Replacements in a minibinder against a helix-turn-helix protein

The starting design is an 88-residue minibinder that lays its second and third helices against a helix-turn-helix type 11 domain-containing protein from Chloroflexota. None of these binders has been made or tested; all structures and binding effects are computed.

Target sequence: MPYERAREIEQRFNRVVDILEKTRLNSKQLALELGTSRPTAQRIITELRIRGYKIRSVWDESGWGYELVGKRKTMGRYERH

Starting design: MSEEELKKELKEIMKIIVMLYSLTIKAIEKGKKKLAIRYLYRFEFYIDQFDDYRIEAEKMNDKEFLKGLKRFKRKAMKELKELQRLLD

The predicted pose of the binder on its target:
């Protein structure tokens, strides 16, 4: 089952990228979308930043959230393998 | 979560946020950019939690405590913008 879990983790990364392209969410909201814990959602944000995604933290009148800034890094629209 | 537990959690989180701001600034002053970024990410993590607990605390009937949370939020928002600018 290691391959299946690794693929699930990568699918989770792709889902977070897709979500943040469209909306701003905090770690609690991301955890709910992913069916995971808040620390795991935060770890995913950190890993995406390491991978080069421009994820910005915003704290304004509407609250805390993460958003994808500038060019999107998702490959779903350009590459399919 | 009880009102007393929520206040305790918020007070602890605020202490951690204050500490992380100081550590981030000190790392920046020492030119240790990678370390400063790690502290900034932890600062952000605790602000994320603070803001959720703050919203829950708004259900409380303790106006002086809530006033303190609003004041802390305004200060921490300025600190966040400063750190993000410095670590651009």
């Amino acid at each position: 089952m290691p391959y299946e879990r690794a693929r699930e983790i990568e699918q989770r990364f792709n889902r977070v990228v897709d979500i943040l392209e469209k909306t701003r969410l905090n770690s609690k909201q991301l955890a709910l979308e992913l069916g995971t814990s808040r620390p795991t959602a935060q770890r995913i944000i950190t890993e995406l930043r390491i991978r080069g995604y421009k994820i910005r933290s915003v704290w304004d009148e509407s609250g805390w959230g993460y958003e994808l800034v500038g060019k999107r890094k998702t490959m779903g629209r350009y590459e399919r393998h | 979560m009880s009102e007393e537990e929520l206040k305790k959690e918020l007070k602890e989180i605020m202490k951690i946020i204050v500490m992380l701001y100081s550590l981030t600034i000190k790392a920046i002053e020492k030119g240790k950019k990678k370390l400063a970024i790690r502290y900034l990410y932890r600062f952000e993590f605790y602000i994320d939690q603070f803001d959720d607990y703050r919203i829950e605390a708004e259900k409380m009937n303790d106006k002086e405590f809530l006033k303190g949370l609003k004041r802390f939020k305004r200060k921490a928002m300025k600190e966040l913008k400063e750190l993000q600018r410095l670590l651009d």

On the binder's second helix, E44 forms a salt bridge with target R49 and a hydrogen bond with target S57. Binder D48 hydrogen-bonds to target S27 and Y66, and binder D52 pairs with target R38. Binder I47 and L80 rest against the target's strand residues W59 and W64. Each step makes replacements in the parent sequence, meaning the best binder so far.

Q: Should I expect E44I/L80N to leave binding intact, or change it?

A: The prediction is a large change for the worse. Isoleucine cannot keep the polar links to target R49 and S57, and asparagine puts a polar amide where leucine met the target's tryptophans. No reliable bound arrangement emerges, and either replacement could be responsible. The parent sequence stays.

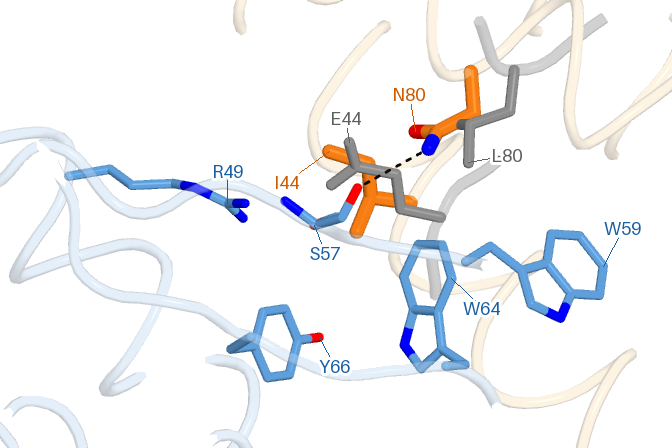
E44I/L80N near target R49, S57, W59 and W64, with old side chains gray, new ones orange and target residues blue. Each close-up shows one of several predicted models, with close polar atoms joined by dashes; the text follows the consensus of the predictions, so the two can differ.

Q: E44F/F45N would impair recognition of the target. True?

A: True, predicted recognition suffers greatly, and the pair is dropped. Binder F44 lies against target R49, S57 and W64, but without the salt bridge or hydrogen bond. Binder N45 only grazes target Q42, where phenylalanine rested, and the binder's hydrogen bonds to target N26 and the S27 backbone disappear.

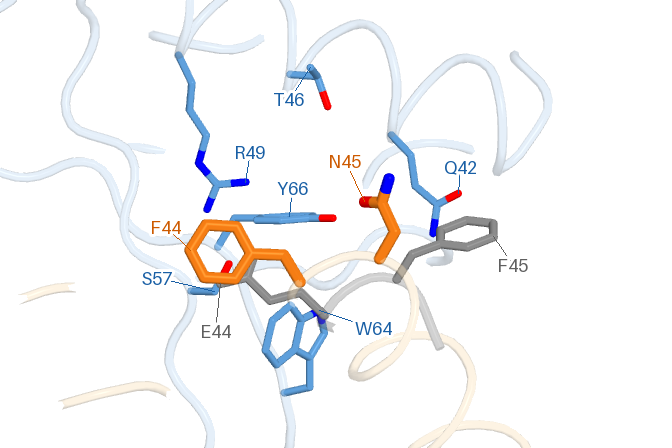
E44F/F45N with target Q42, T46, R49 and S57.

Q: With D48E/A76N, would the binder hold the target more firmly?

A: No, less firmly in the model, so neither is kept. Binder E48 retains the aspartate's hydrogen bonds and adds a salt bridge to target R38, while binder N76 still meets target W59. Binder D52 loses its hydrogen bond to target N26, but the contacts do not clearly explain the decline.

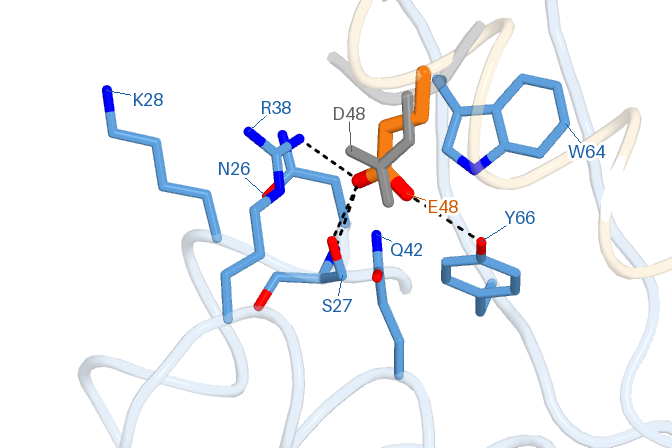
D48E with target N26, S27, R38 and Y66.

Q: Could you tell me whether F45N alone makes this a weaker binder?

A: Not weaker; it is predicted to be stronger, and N45 enters the parent sequence. The residue keeps its contact with target Q42, adds a backbone hydrogen bond to it, and hydrogen-bonds to target Y66. A small amide plausibly suits this polar patch better than a phenyl ring. This also points to E44F as the trouble in the second step.

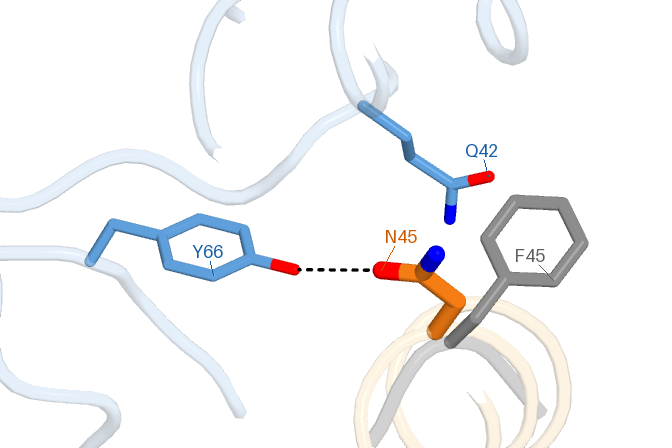
F45N with target Q42 and Y66.

Q: Should I expect E44N/F50L to preserve binding, or alter it?

A: Predicted binding becomes far worse, and the pair is discarded. Asparagine is shorter than glutamate and has no charge to offer target R49, while leucine removes the aromatic ring that lay against target W59. The variant cannot be placed with confidence, so these explanations rest on the old contacts.

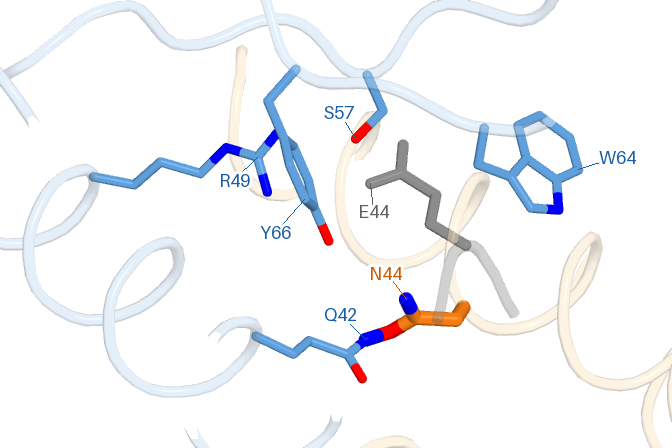
E44N with target R49, S57 and W64.

Q: Y41H/N45R would impair recognition. True?

A: True, modelled recognition is impaired, and the parent sequence stands. Binder Y41 touches target T46 and R49, whereas histidine reaches only R49. Binder R45 stays against target Q42 but lacks the asparagine's hydrogen bonds, and binder D48 loses a salt bridge it has in the parent, to target R38. Any of these losses may contribute.

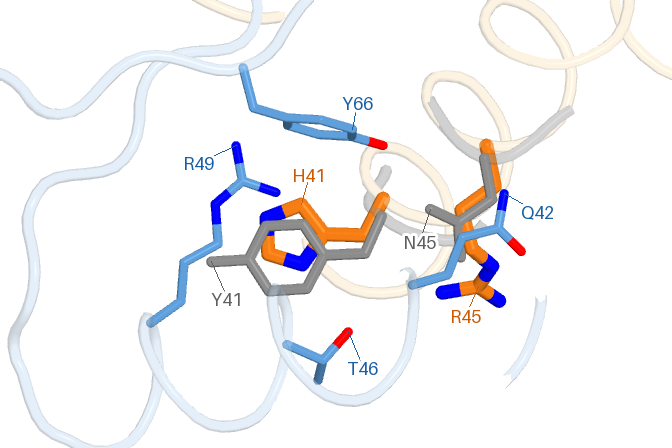
Y41H/N45R with target Q42, T46, R49 and Y66.

Q: If the binder carried E44I/D52Q, would it hold on more firmly?

A: No, far less firmly by prediction, so neither is adopted. The replacements neutralize the acids that pair with target R49 and R38, and no dependable pose is found. Lost charge pairing is a likely cause, though this step cannot apportion it.

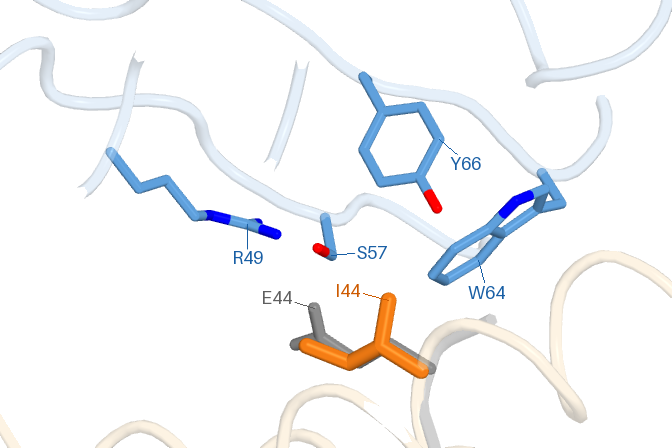
E44I with target R49, S57 and W64.

Q: I wonder whether A76G makes this a weaker binder.

A: Not weaker, just about equivalent in the prediction, so the parent sequence keeps alanine. Without the methyl group, binder position 76 hardly reaches target W59. Binder L80 also leaves that ring, while binder D48 and D51 gain contacts with target W64, which may compensate.

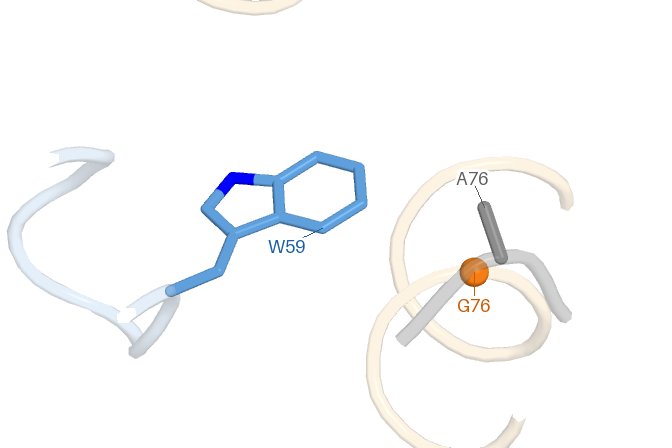
A76G with target W59.

Q: Should I expect D51E/A76G to leave binding intact, or change it?

A: Predicted binding changes for the better, and both replacements are carried forward. Binder E51 keeps the hydrogen bond to target W59 and gives up one to the target's W64 backbone, but now lies along target G63 and W64 as well. Binder G76 again only brushes target W59. Since A76G alone makes little difference, glutamate's longer reach probably supplies the gain, at least in glycine's company.

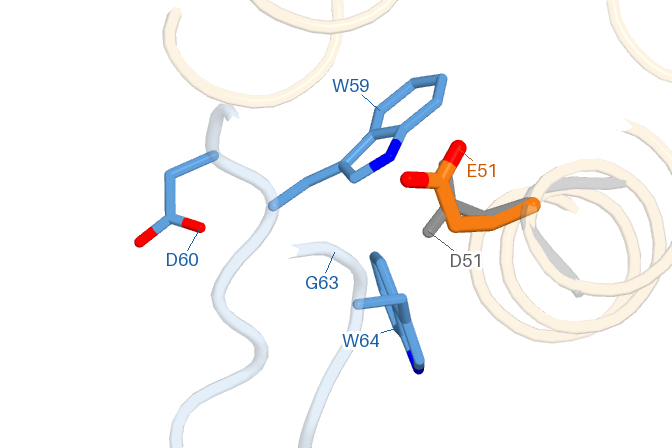
D51E with target W59, D60, G63 and W64.

Q: E44K would impair recognition of the target. True?

A: True, the predicted impairment is severe, and glutamate stays. Lysine brings a positive charge to the place where an acid paired with target R49, and the binder finds no convincing placement. Attraction has presumably become repulsion. As a lone replacement, it ties the loss directly to binder position 44.

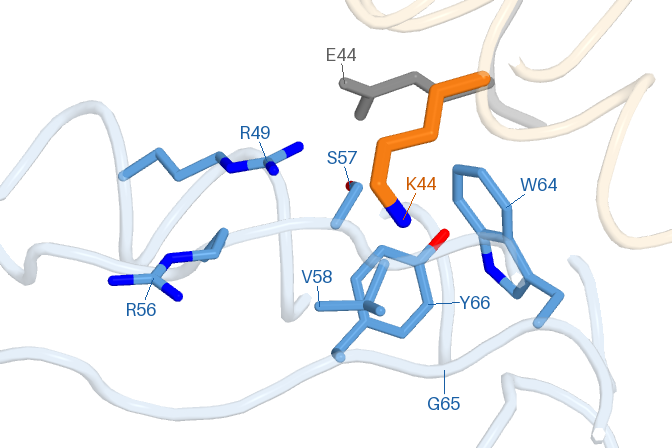
E44K laid onto the parent's pose, with target R49, S57 and W64.

Q: Would E3D/K8E give the binder a firmer hold?

A: No, the computed hold is about as firm as before, and the parent sequence is unchanged. Both positions lie on the binder's first helix and make no lasting contact with the target before or after, which probably explains why even a charge reversal is tolerated.

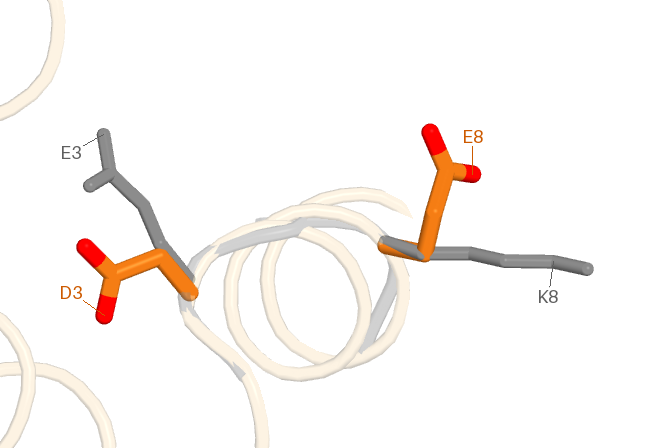
E3D/K8E, with no target residue near enough to draw.

Q: Might you tell me whether L40F/I47A weakens the binder?

A: It is predicted to strengthen it, and both join the parent sequence. Binder position 40 has no steady target contact as either residue. Binder A47 still touches target W59 and W64, and binder L80 gains contacts with target S57, V58 and W59. The smaller alanine may let the third helix settle closer to the strand, although an indirect effect of binder F40 is also possible.

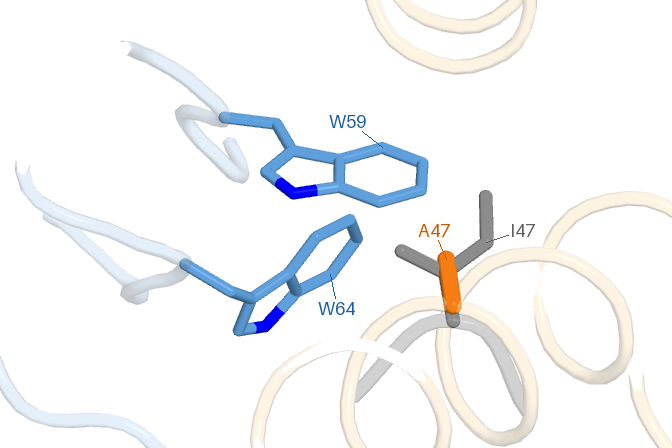
I47A with target W59 and W64.

Q: Should I expect E44A/G76A to leave binding as it is?

A: No, modelled binding changes for the worse, and the pair is set aside. Binder A44 has only a backbone hydrogen bond with target W64 in place of the links to target R49 and S57. Binder A76 regains contact with target W59, but binder D48 loses its salt bridge to target R38. Alanine and glycine were about equivalent at position 76 earlier, so the missing glutamate is the likelier cause.

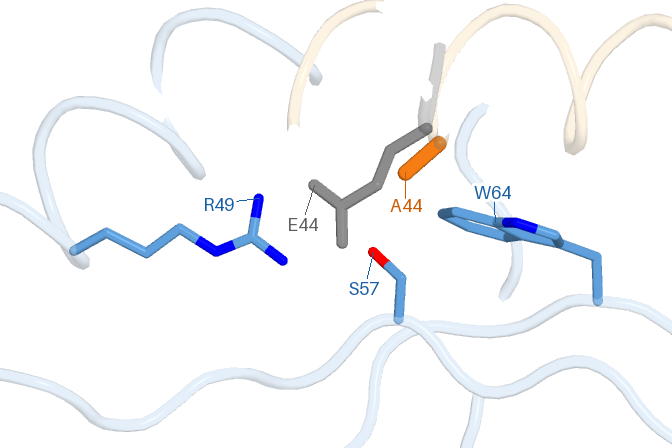
E44A with target R49, S57 and W64.

Q: E44R would impair recognition. True?

A: True, predicted recognition falls sharply, so glutamate remains. Arginine still lies against target S57 and W64, but places its positive charge close to target R49. Binder Y41 loses contact with that arginine, and binder L80 with target S57 and V58. Filling the space apparently cannot make up for a mismatched charge.

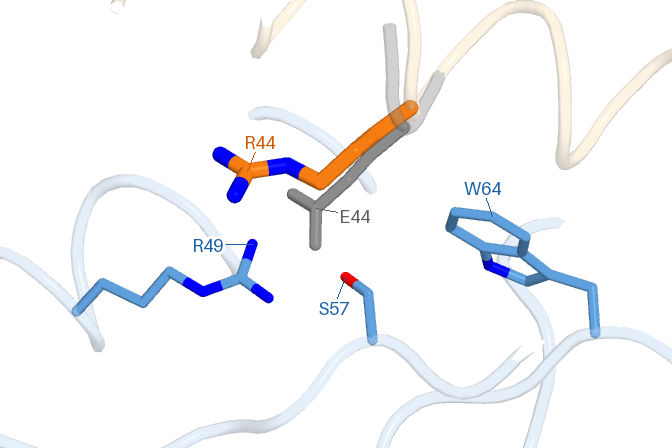
E44R with target R49, S57 and W64.

Q: With N45H/E51L, would the binder grip the target more firmly?

A: No, much less firmly in the model, and neither is kept. Binder H45 gains a hydrogen bond to target Q42, while binder L51 stays against the tryptophans but loses the hydrogen bond to target W59 and the contact with target G63. Binder K73 trades a hydrogen bond to the target's D60 backbone for a salt bridge with target E61, and binder D52 lets go of target N26. Leucine's inability to accept a hydrogen bond may matter, but histidine could share the blame.

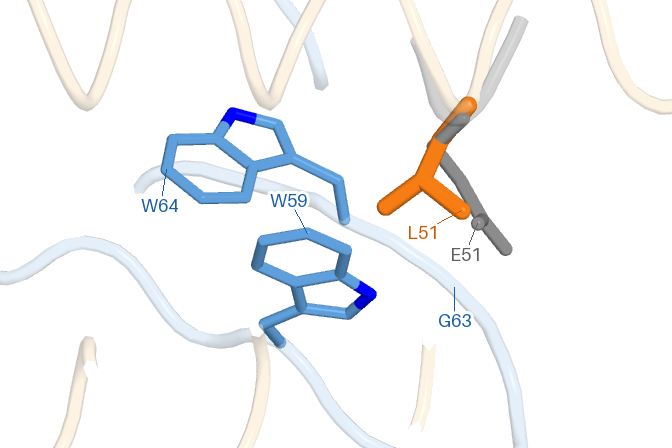
E51L with target W59, G63 and W64.

Q: I wonder whether Y41D/M77L makes a weaker binder.

A: Yes, a weaker one by prediction, so the parent sequence stays. Binder D41 hydrogen-bonds to target T46 but gives up the ring's contact with target T46 and R49. Binder L77 keeps target W59 while losing target D60, and binder L80 slips off target V58. Reduced surface contact at either site could account for this.

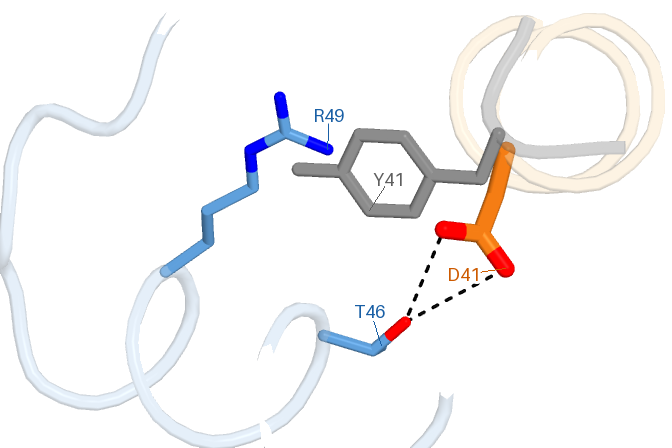
Y41D with target T46 and R49.

Q: Should I expect A47M/G76M to preserve binding, or change it?

A: Expect a change for the worse in computed binding; the pair is not retained. Both methionines touch target W59, and binder M47 also meets target W64. However, binder L80 loses target S57, V58 and W59, the very contacts gained with L40F/I47A. The added bulk may prop the third helix away.

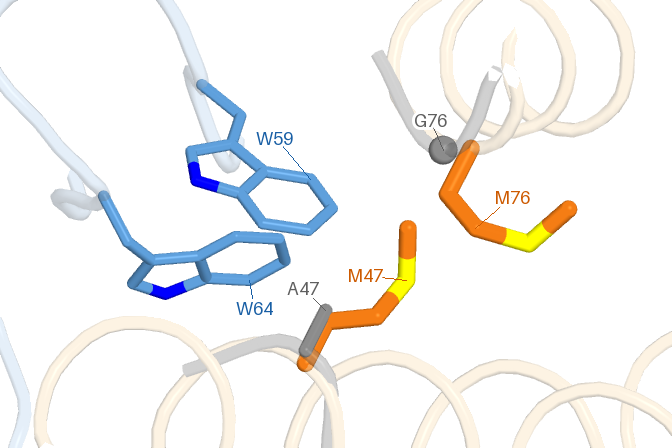
A47M/G76M with target W59 and W64.

Q: K73I/L80Y would impair recognition of the target. True?

A: True, predicted recognition is far poorer, and neither is carried forward. Binder I73 scarcely reaches target W59 and lacks lysine's hydrogen bond to the target's D60 backbone. Binder Y80 gains a hydrogen bond to the target's S57 backbone but loses target V58. Contacts elsewhere are both gained and lost, so they do not readily explain so large a drop.

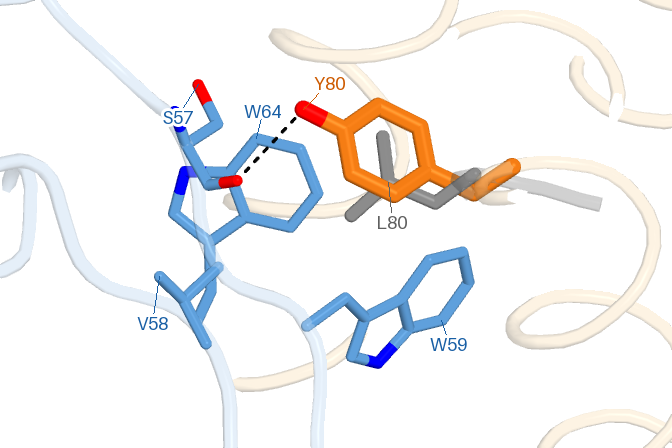
L80Y with target S57, V58, W59 and W64.

The best design overall carries L40F/F45N/I47A/D51E/A76G. It is predicted to bind far better than the starting design, with a confidently modelled interface.

Final design: MSEEELKKELKEIMKIIVMLYSLTIKAIEKGKKKLAIRYFYRFENYADQFEDYRIEAEKMNDKEFLKGLKRFKRKGMKELKELQRLLD

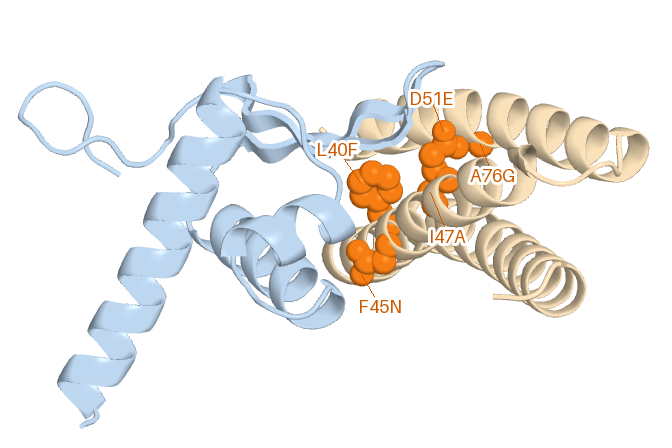
The whole final complex, with the target pale blue, the binder pale orange and side chains that differ from the start as orange spheres.

The predictions favor, most consistently, glutamate at binder position 44, facing target R49 and S57. Every variant that replaces it fares worse, and a positive charge there is enough for a large loss. The favored design also has acids at binder positions 48 and 52, which pair with target R38 and hydrogen-bond to target S27 and N26, respectively. It places tyrosine at binder position 41 against target T46 and R49, and a small amide at binder position 45 beside target Q42.

Around target W59 and W64, the predictions favor a close fit without crowding. On the binder, that means glutamate at 51 to hydrogen-bond to the target's W59 ring, small residues at 47 and 76, and leucine at 80 along the strand, with F50, K73 and M77 completing the surround. Most of these preferences come from paired replacements and are therefore less certain. The predictions argue against removing or reversing the charge at 44, adding bulk at 47 and 76 together, and exchanging the interface's hydrogen-bonding side chains for purely hydrophobic ones.